Q: The target is a transposase from Pseudomonadota.

Target sequence: MTLPSGFQWTTSSTSRPGEVPTVIACDGVWVVAMFQRVDDGSWVATLDRHRNGPGGPSRRCSSYEQGRAGAEMWVARHEARLRDDVDQIRRYRDAVKANRLAKASIDPPFGWMG

Starting binder: ESLKEIVKRVFKEMPKLFLRLVKLALNRIKKFKPPAANLIIETKSKEEAELKKKLIEKRMKKYGKKYGLKLVNIKVEQMDDHWAVFIILEKI

Here is the predicted structure of the unmutated complex.
Amino acid sequence: MTLPSGFQWTTSSTSRPGEVPTVIACDGVWVVAMFQRVDDGSWVATLDRHRNGPGGPSRRCSSYEQGRAGAEMWVARHEARLRDDVDQIRRYRDAVKANRLAKASIDPPFGWMG
Amino acid sequence: ESLKEIVKRVFKEMPKLFLRLVKLALNRIKKFKPPAANLIIETKSKEEAELKKKLIEKRMKKYGKKYGLKLVNIKVEQMDDHWAVFIILEKI
């Protein structure tokens, strides 16, 4: 296991054991997402998913395994910053939950959905 | 390439592209539970990406249930030097 504590591989919709995971998440926050190219079956890893959505920095990967290893090294290299980002998002989610009537008017700290 | 040429080419290509999209998604779903497929289509222009997004949305609405798939999310995004359609499909 090469991910720092609290970071784990999961799927893009629902975390369940036994799936081929494509997302690295921490506290429910997606920091990396991997996508398979329709044209040739190779992979793309998108980095800083939580900040920029799928269109942020990305790397072409020849295989799922190569992409997985590269993503793990990237997370380890950026661990402190990623934890800070996750903390900001957690505080946003807590604020939204605490203020249901203003939920739609509270801006997220990053444009991670679009 | 002009907008007219892009539209003609994308309409011609879409049936095969959509079947490949479905095949990759079902291949993942058959292997694993619960299945989501993370897929990407890369394009040279925004116009092509937006058109592919619209056509995939239409085909998923029409045929998604037939294949046991639903479209969870589809977005056009700019990459470094090109454009991409990011697609998440799930089993119904």

All structures here are computed, so every effect on binding is a prediction, not a measurement.

What does L21->R do to the binder?

A: L21, in the binder's first helix, rests against target V38. Predicted affinity falls sharply, and the mutant has no reliable bound arrangement. A charged side chain probably cannot replace leucine against the nonpolar valine.

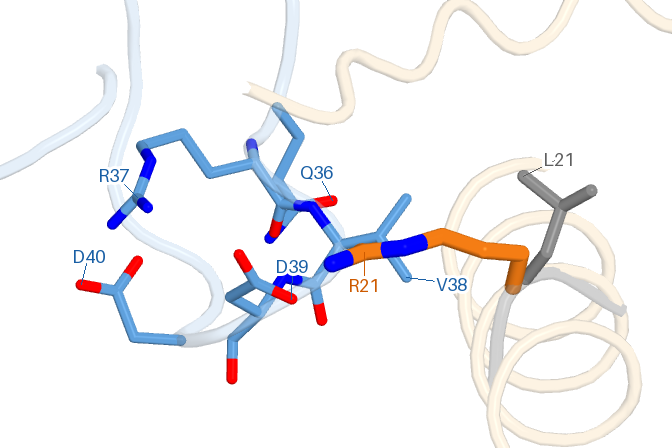
L21->R laid onto the earlier pose near target Q36 through D40, with the old side chain gray, the new one orange and target residues blue. Each close-up shows one of several predicted models, with close polar atoms joined by dashes; the description keeps to bonds found in a majority of the models.

Q: What about I41->W?

A: I41, on the binder's first strand, also touches target V38. The change brings a steep fall in predicted affinity. No convincing complex forms, perhaps because tryptophan is too bulky for this spot.

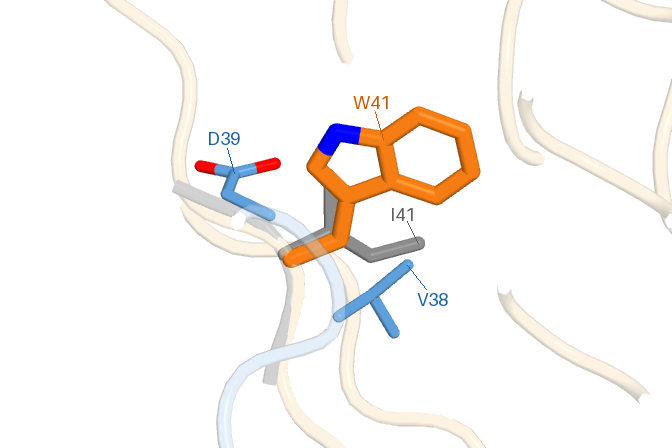
I41->W beside target V38 and D39.

Q: How does I40->R fare?

A: Binder I40 lies against target F35, R37 and V44, while its backbone hydrogen-bonds to those of target Q36 and V38. Predicted affinity falls a long way, leaving the binder's placement uncertain. Arginine would likely bring positive charge into a largely nonpolar patch beside target R37.

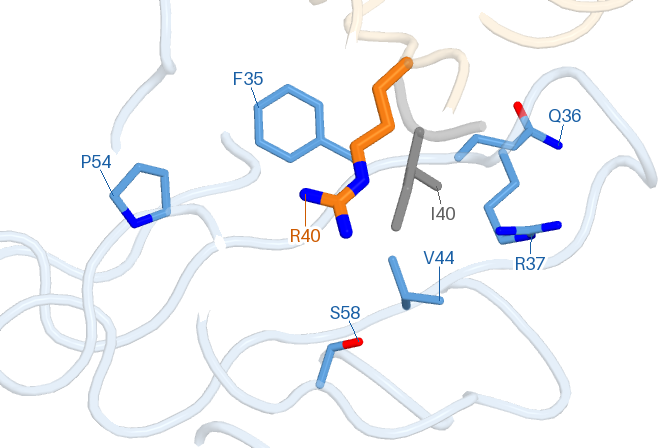
I40->R with target F35, Q36, R37 and V44.

Q: And R28->Q?

A: R28, in the binder's first helix, only grazes target V20 and T22. Predicted affinity rises sharply, and this mutant becomes the baseline. Q28 hydrogen-bonds to target Q36 and leans on target W43, suggesting that a shorter, neutral amide suits the site. Nearby, binder F32 gains a backbone hydrogen bond with target V20 and contact with target Y64.

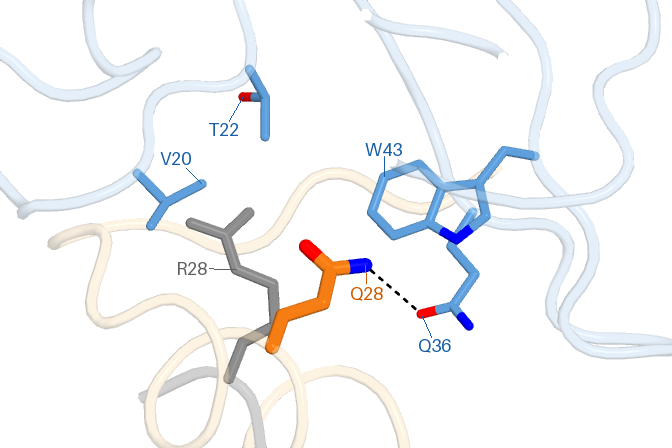
R28->Q among target V20, T22, Q36 and W43.

Q: What happens with N38->W?

A: N38, on the binder's first strand, hydrogen-bonds to target S12, T22 and the M34 backbone, and touches target F35. Predicted affinity rises, so the baseline now carries both Q28 and W38. The tryptophan spreads across target S12, T22, V23, W30 and F35, keeping a hydrogen bond to T22 and the backbone pairing with target Q36. Covering this broad, partly nonpolar surface seems to outweigh the lost bonds, including the one between binder F32 and target V20.

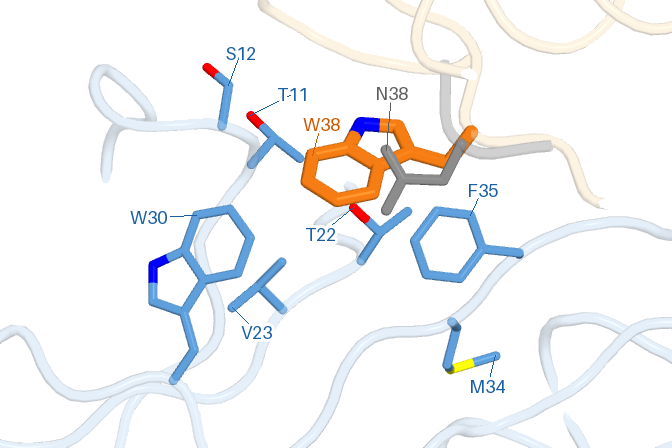
N38->W with target S12, T22, V23, W30 and F35.

Q: What does I88->K do?

A: I88, on the binder's third strand, just brushes target F35. With lysine, predicted affinity falls. K88 forms a salt bridge with target E19, but binder R20, F32 and I40 each lose a contact, and the new charge pair apparently does not make up for that.

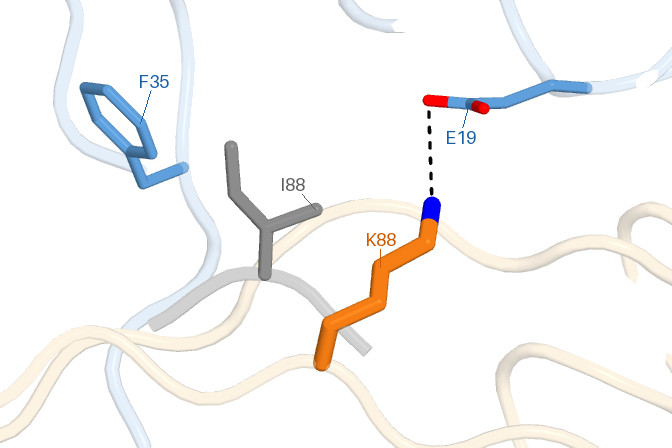
I88->K near target E19 and F35.

Q: How about F32->H?

A: From a binder loop, F32 nestles among target V20, T22, W43 and Y64. This mutant shows a fall in predicted affinity. Histidine keeps only V20 and Y64 of those partners, so its smaller, more polar ring probably fills the site less well.

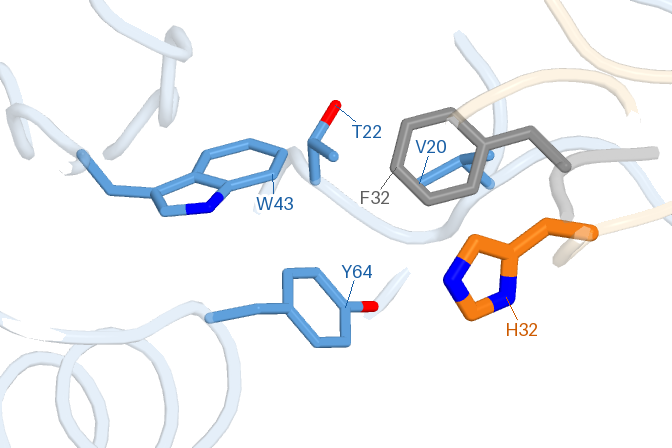
F32->H among target V20, T22, W43 and Y64.

Q: What comes of Q28->E?

A: Binder Q28 has its hydrogen bond to target Q36 and its contact with target W43. Predicted affinity falls steeply. Glutamate still touches both, but the hydrogen bond is gone. Though similar in shape to glutamine, it lacks the amide's donor group and likely pays a price for partly burying its charge.

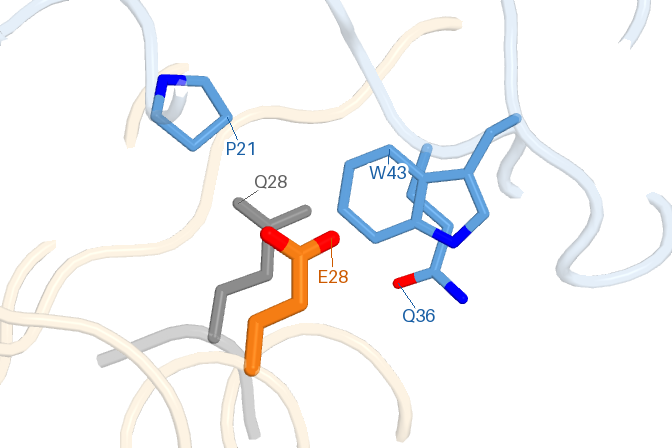
Q28->E beside target P21, Q36 and W43.

Q: And L39->E?

A: L39, on the binder's first strand, sits against target V38. A large fall in predicted affinity follows. Glutamate still reaches the valine, but the binder shifts, and its helix residues L17, R20 and L24 lose contacts. The charge plausibly unsettles the nonpolar cluster around target V38.

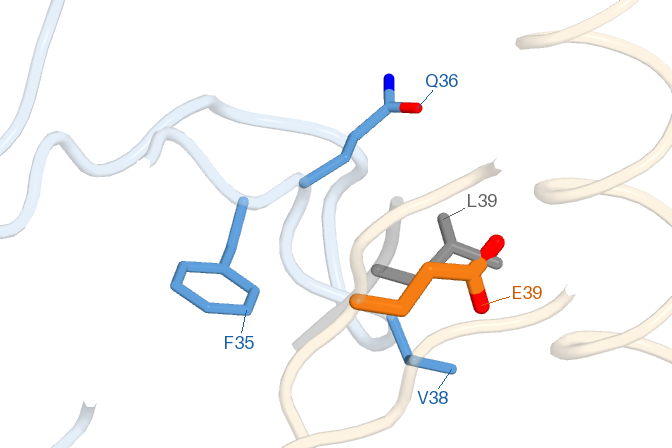
L39->E with target F35, Q36 and V38.

Q: What is the effect of F86->Y?

A: F86, on the binder's third strand, meets target F35, T46 and P54. Predicted affinity falls far below the baseline. Tyrosine adds a hydrogen bond to the P54 backbone but loses T46, and binder I40 parts from target V44. Accommodating the hydroxyl may disturb a close nonpolar fit.

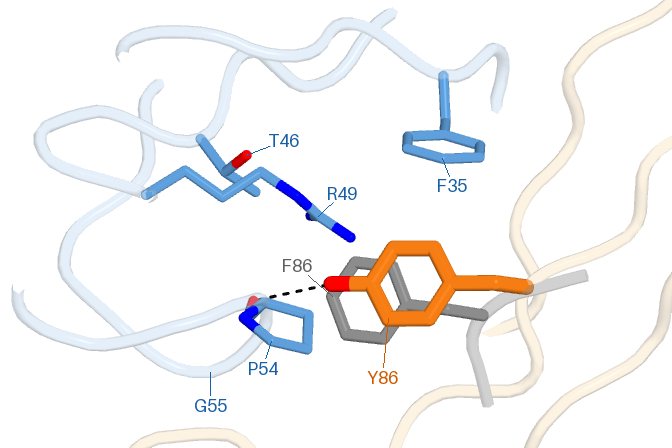
F86->Y near target F35, T46 and P54.

Q: How does K65->G turn out?

A: K65, in the binder's second helix, makes no lasting contact with the target. Predicted affinity is essentially unchanged, and the baseline keeps lysine. Glycine makes no such contact either, as expected for a position away from the interface.

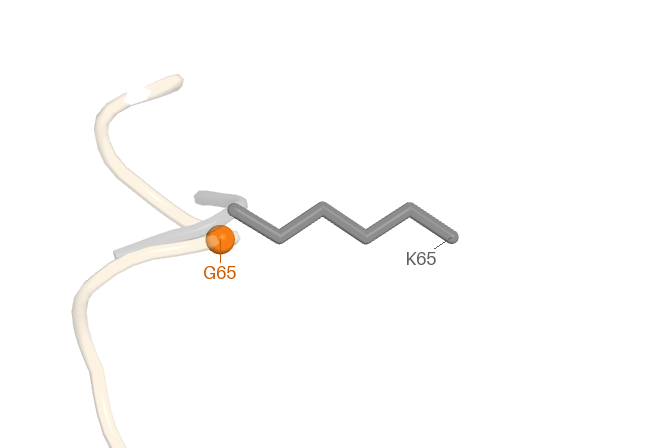
K65->G, with no target residue close enough to be drawn.

Q: What about R20->W?

A: In the baseline, R20 reaches from the binder's first helix to hydrogen-bond with the backbone of target V38. Predicted affinity falls heavily. Tryptophan touches the valine without that bond, and binder F32 and W38 lose interactions with target T22. The missing bond and the ring's bulk may both contribute.

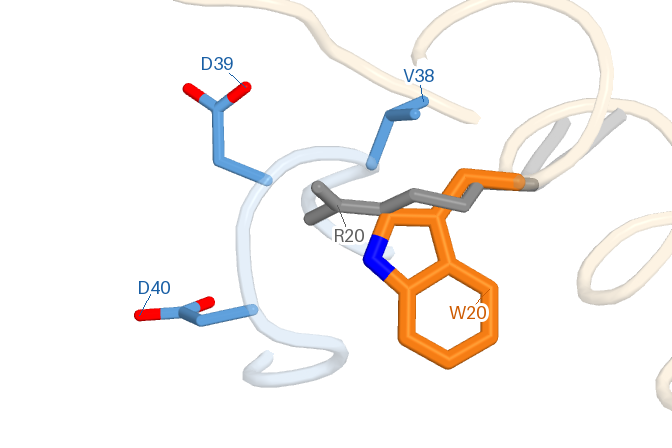
R20->W beside target V38, D39 and D40.

Q: What happens with W38->I?

A: Binder W38 covers target S12, T22, V23, W30 and F35. The fall in predicted affinity is large. Isoleucine preserves the backbone pairing, but its side chain touches only target T22 and F35 and cannot hydrogen-bond. Being nonpolar appears insufficient here, since it offers neither tryptophan's reach nor asparagine's polar bonds.

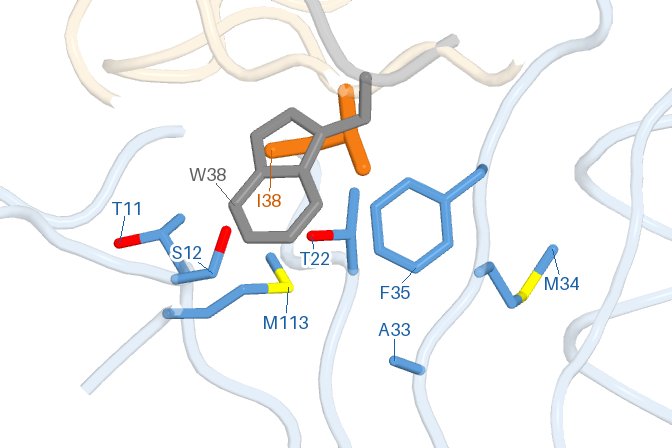
W38->I with target S12, T22, M34 and F35.

Q: And E42->Q?

A: E42, on the binder's first strand, forms salt bridges with target R37 and R60. Predicted affinity falls sharply. Glutamine manages only a hydrogen bond to R37. Since its size is nearly the same, the negative charge is probably what matters beside these arginines.

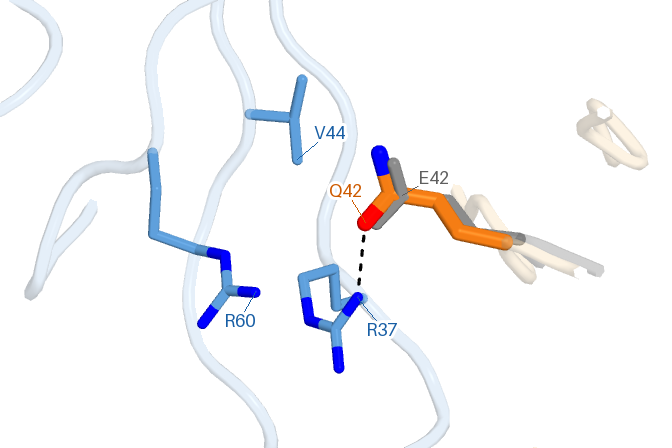
E42->Q near target R37, V44 and R60.

Q: How does E77->I fare?

A: E77, on the binder's second strand, touches target P54. Predicted affinity holds about level, and the change is not kept. Isoleucine touches the same proline, suggesting that this contact does not depend on charge.

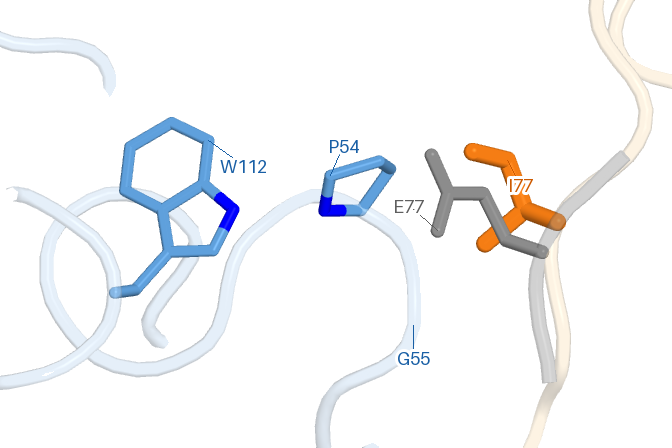
E77->I beside target P54, G55 and W112.

Q: What does Q28->L do?

A: Binder Q28 lies against target W43 while hydrogen-bonding to target Q36. With leucine, predicted affinity falls greatly. Both neighbors stay in contact, but the bond disappears, and binder L17, L24 and F32 lose contacts. Arginine, glutamate and leucine all lack this bond and all do far worse than glutamine, which points to the amide's role.

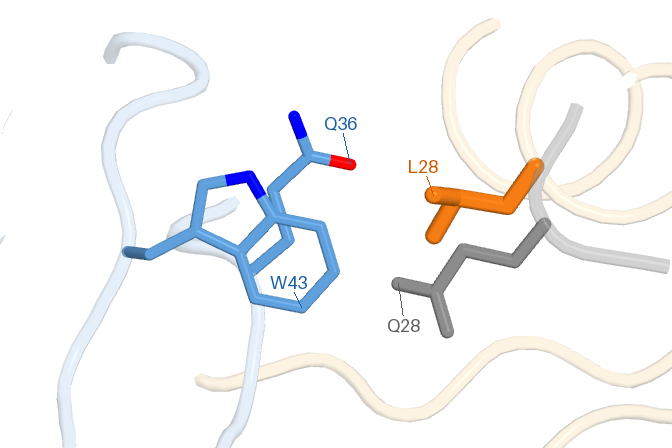
Q28->L with target Q36 and W43.

Q: How about I40->W?

A: Binder I40 fits against target F35, R37 and V44 where the strands pair. Predicted affinity falls by a wide margin. Tryptophan keeps those contacts and adds target T46, yet binder L17 and L21 lose target V38, and binder L24 loses target Q36. The larger ring may wedge the helix away.

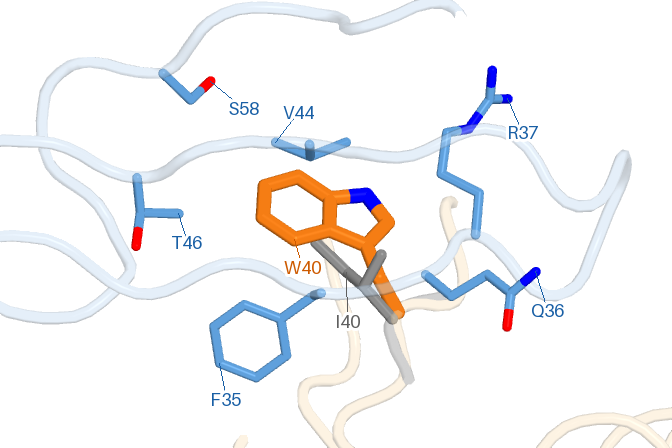
I40->W among target F35, R37, V44 and T46.

Q: And R20->M?

A: Binder R20 donates a hydrogen bond to the backbone of target V38. Predicted affinity falls, though less than with tryptophan. Methionine touches the valine but cannot supply the bond. Both replacements therefore suggest that the bond matters, with the flexible methionine perhaps easier to accommodate.

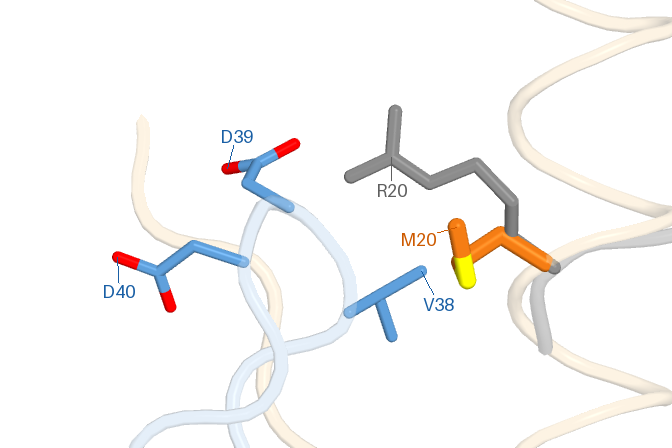
R20->M near target V38, D39 and D40.

Q: Which design comes out best overall?

A: The baseline carrying R28->Q/N38->W, whose predicted affinity is far above that of the start and whose interface is modeled with confidence.

Its sequence is: ESLKEIVKRVFKEMPKLFLRLVKLALNQIKKFKPPAAWLIIETKSKEEAELKKKLIEKRMKKYGKKYGLKLVNIKVEQMDDHWAVFIILEKI

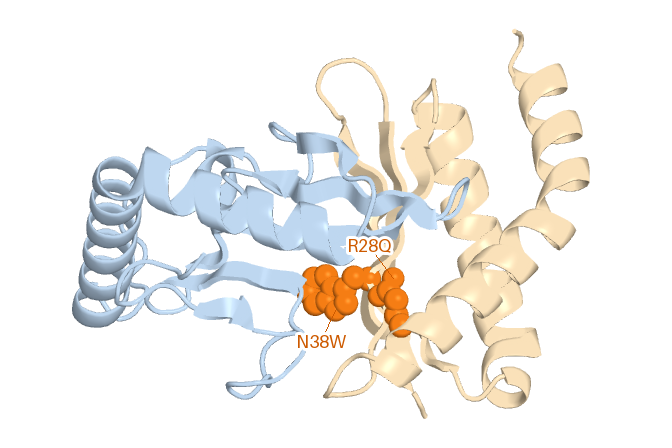
The whole final complex, with the target pale blue, the binder pale orange and the side chains from R28->Q/N38->W as orange spheres.

Q: What does this target want from a binder?

A: The predictions favor a binder strand that pairs with the backbone of target Q36 and V38. Along that strand, they favor a broad aromatic side chain at 38, a compact nonpolar one at 40, and a negative charge at 42 facing target R37 and R60. Binder L17, L21, L24, L39 and I41 surround target V38 with aliphatic side chains, while binder R20 bonds to its backbone. Binder position 28 does best with a neutral amide for target Q36, and positions 32 and 86 with phenylalanine rather than the more polar rings tried.

On the binder, the predictions argue against charge at 21, 28, 39 or 40, lysine at 88, and tryptophan at 20, 40 or 41, whereas 65 and 77 tolerate the changes tried. An added contact does not ensure a predicted gain, as binder K88, Y86 and W40 each make one while others slip away.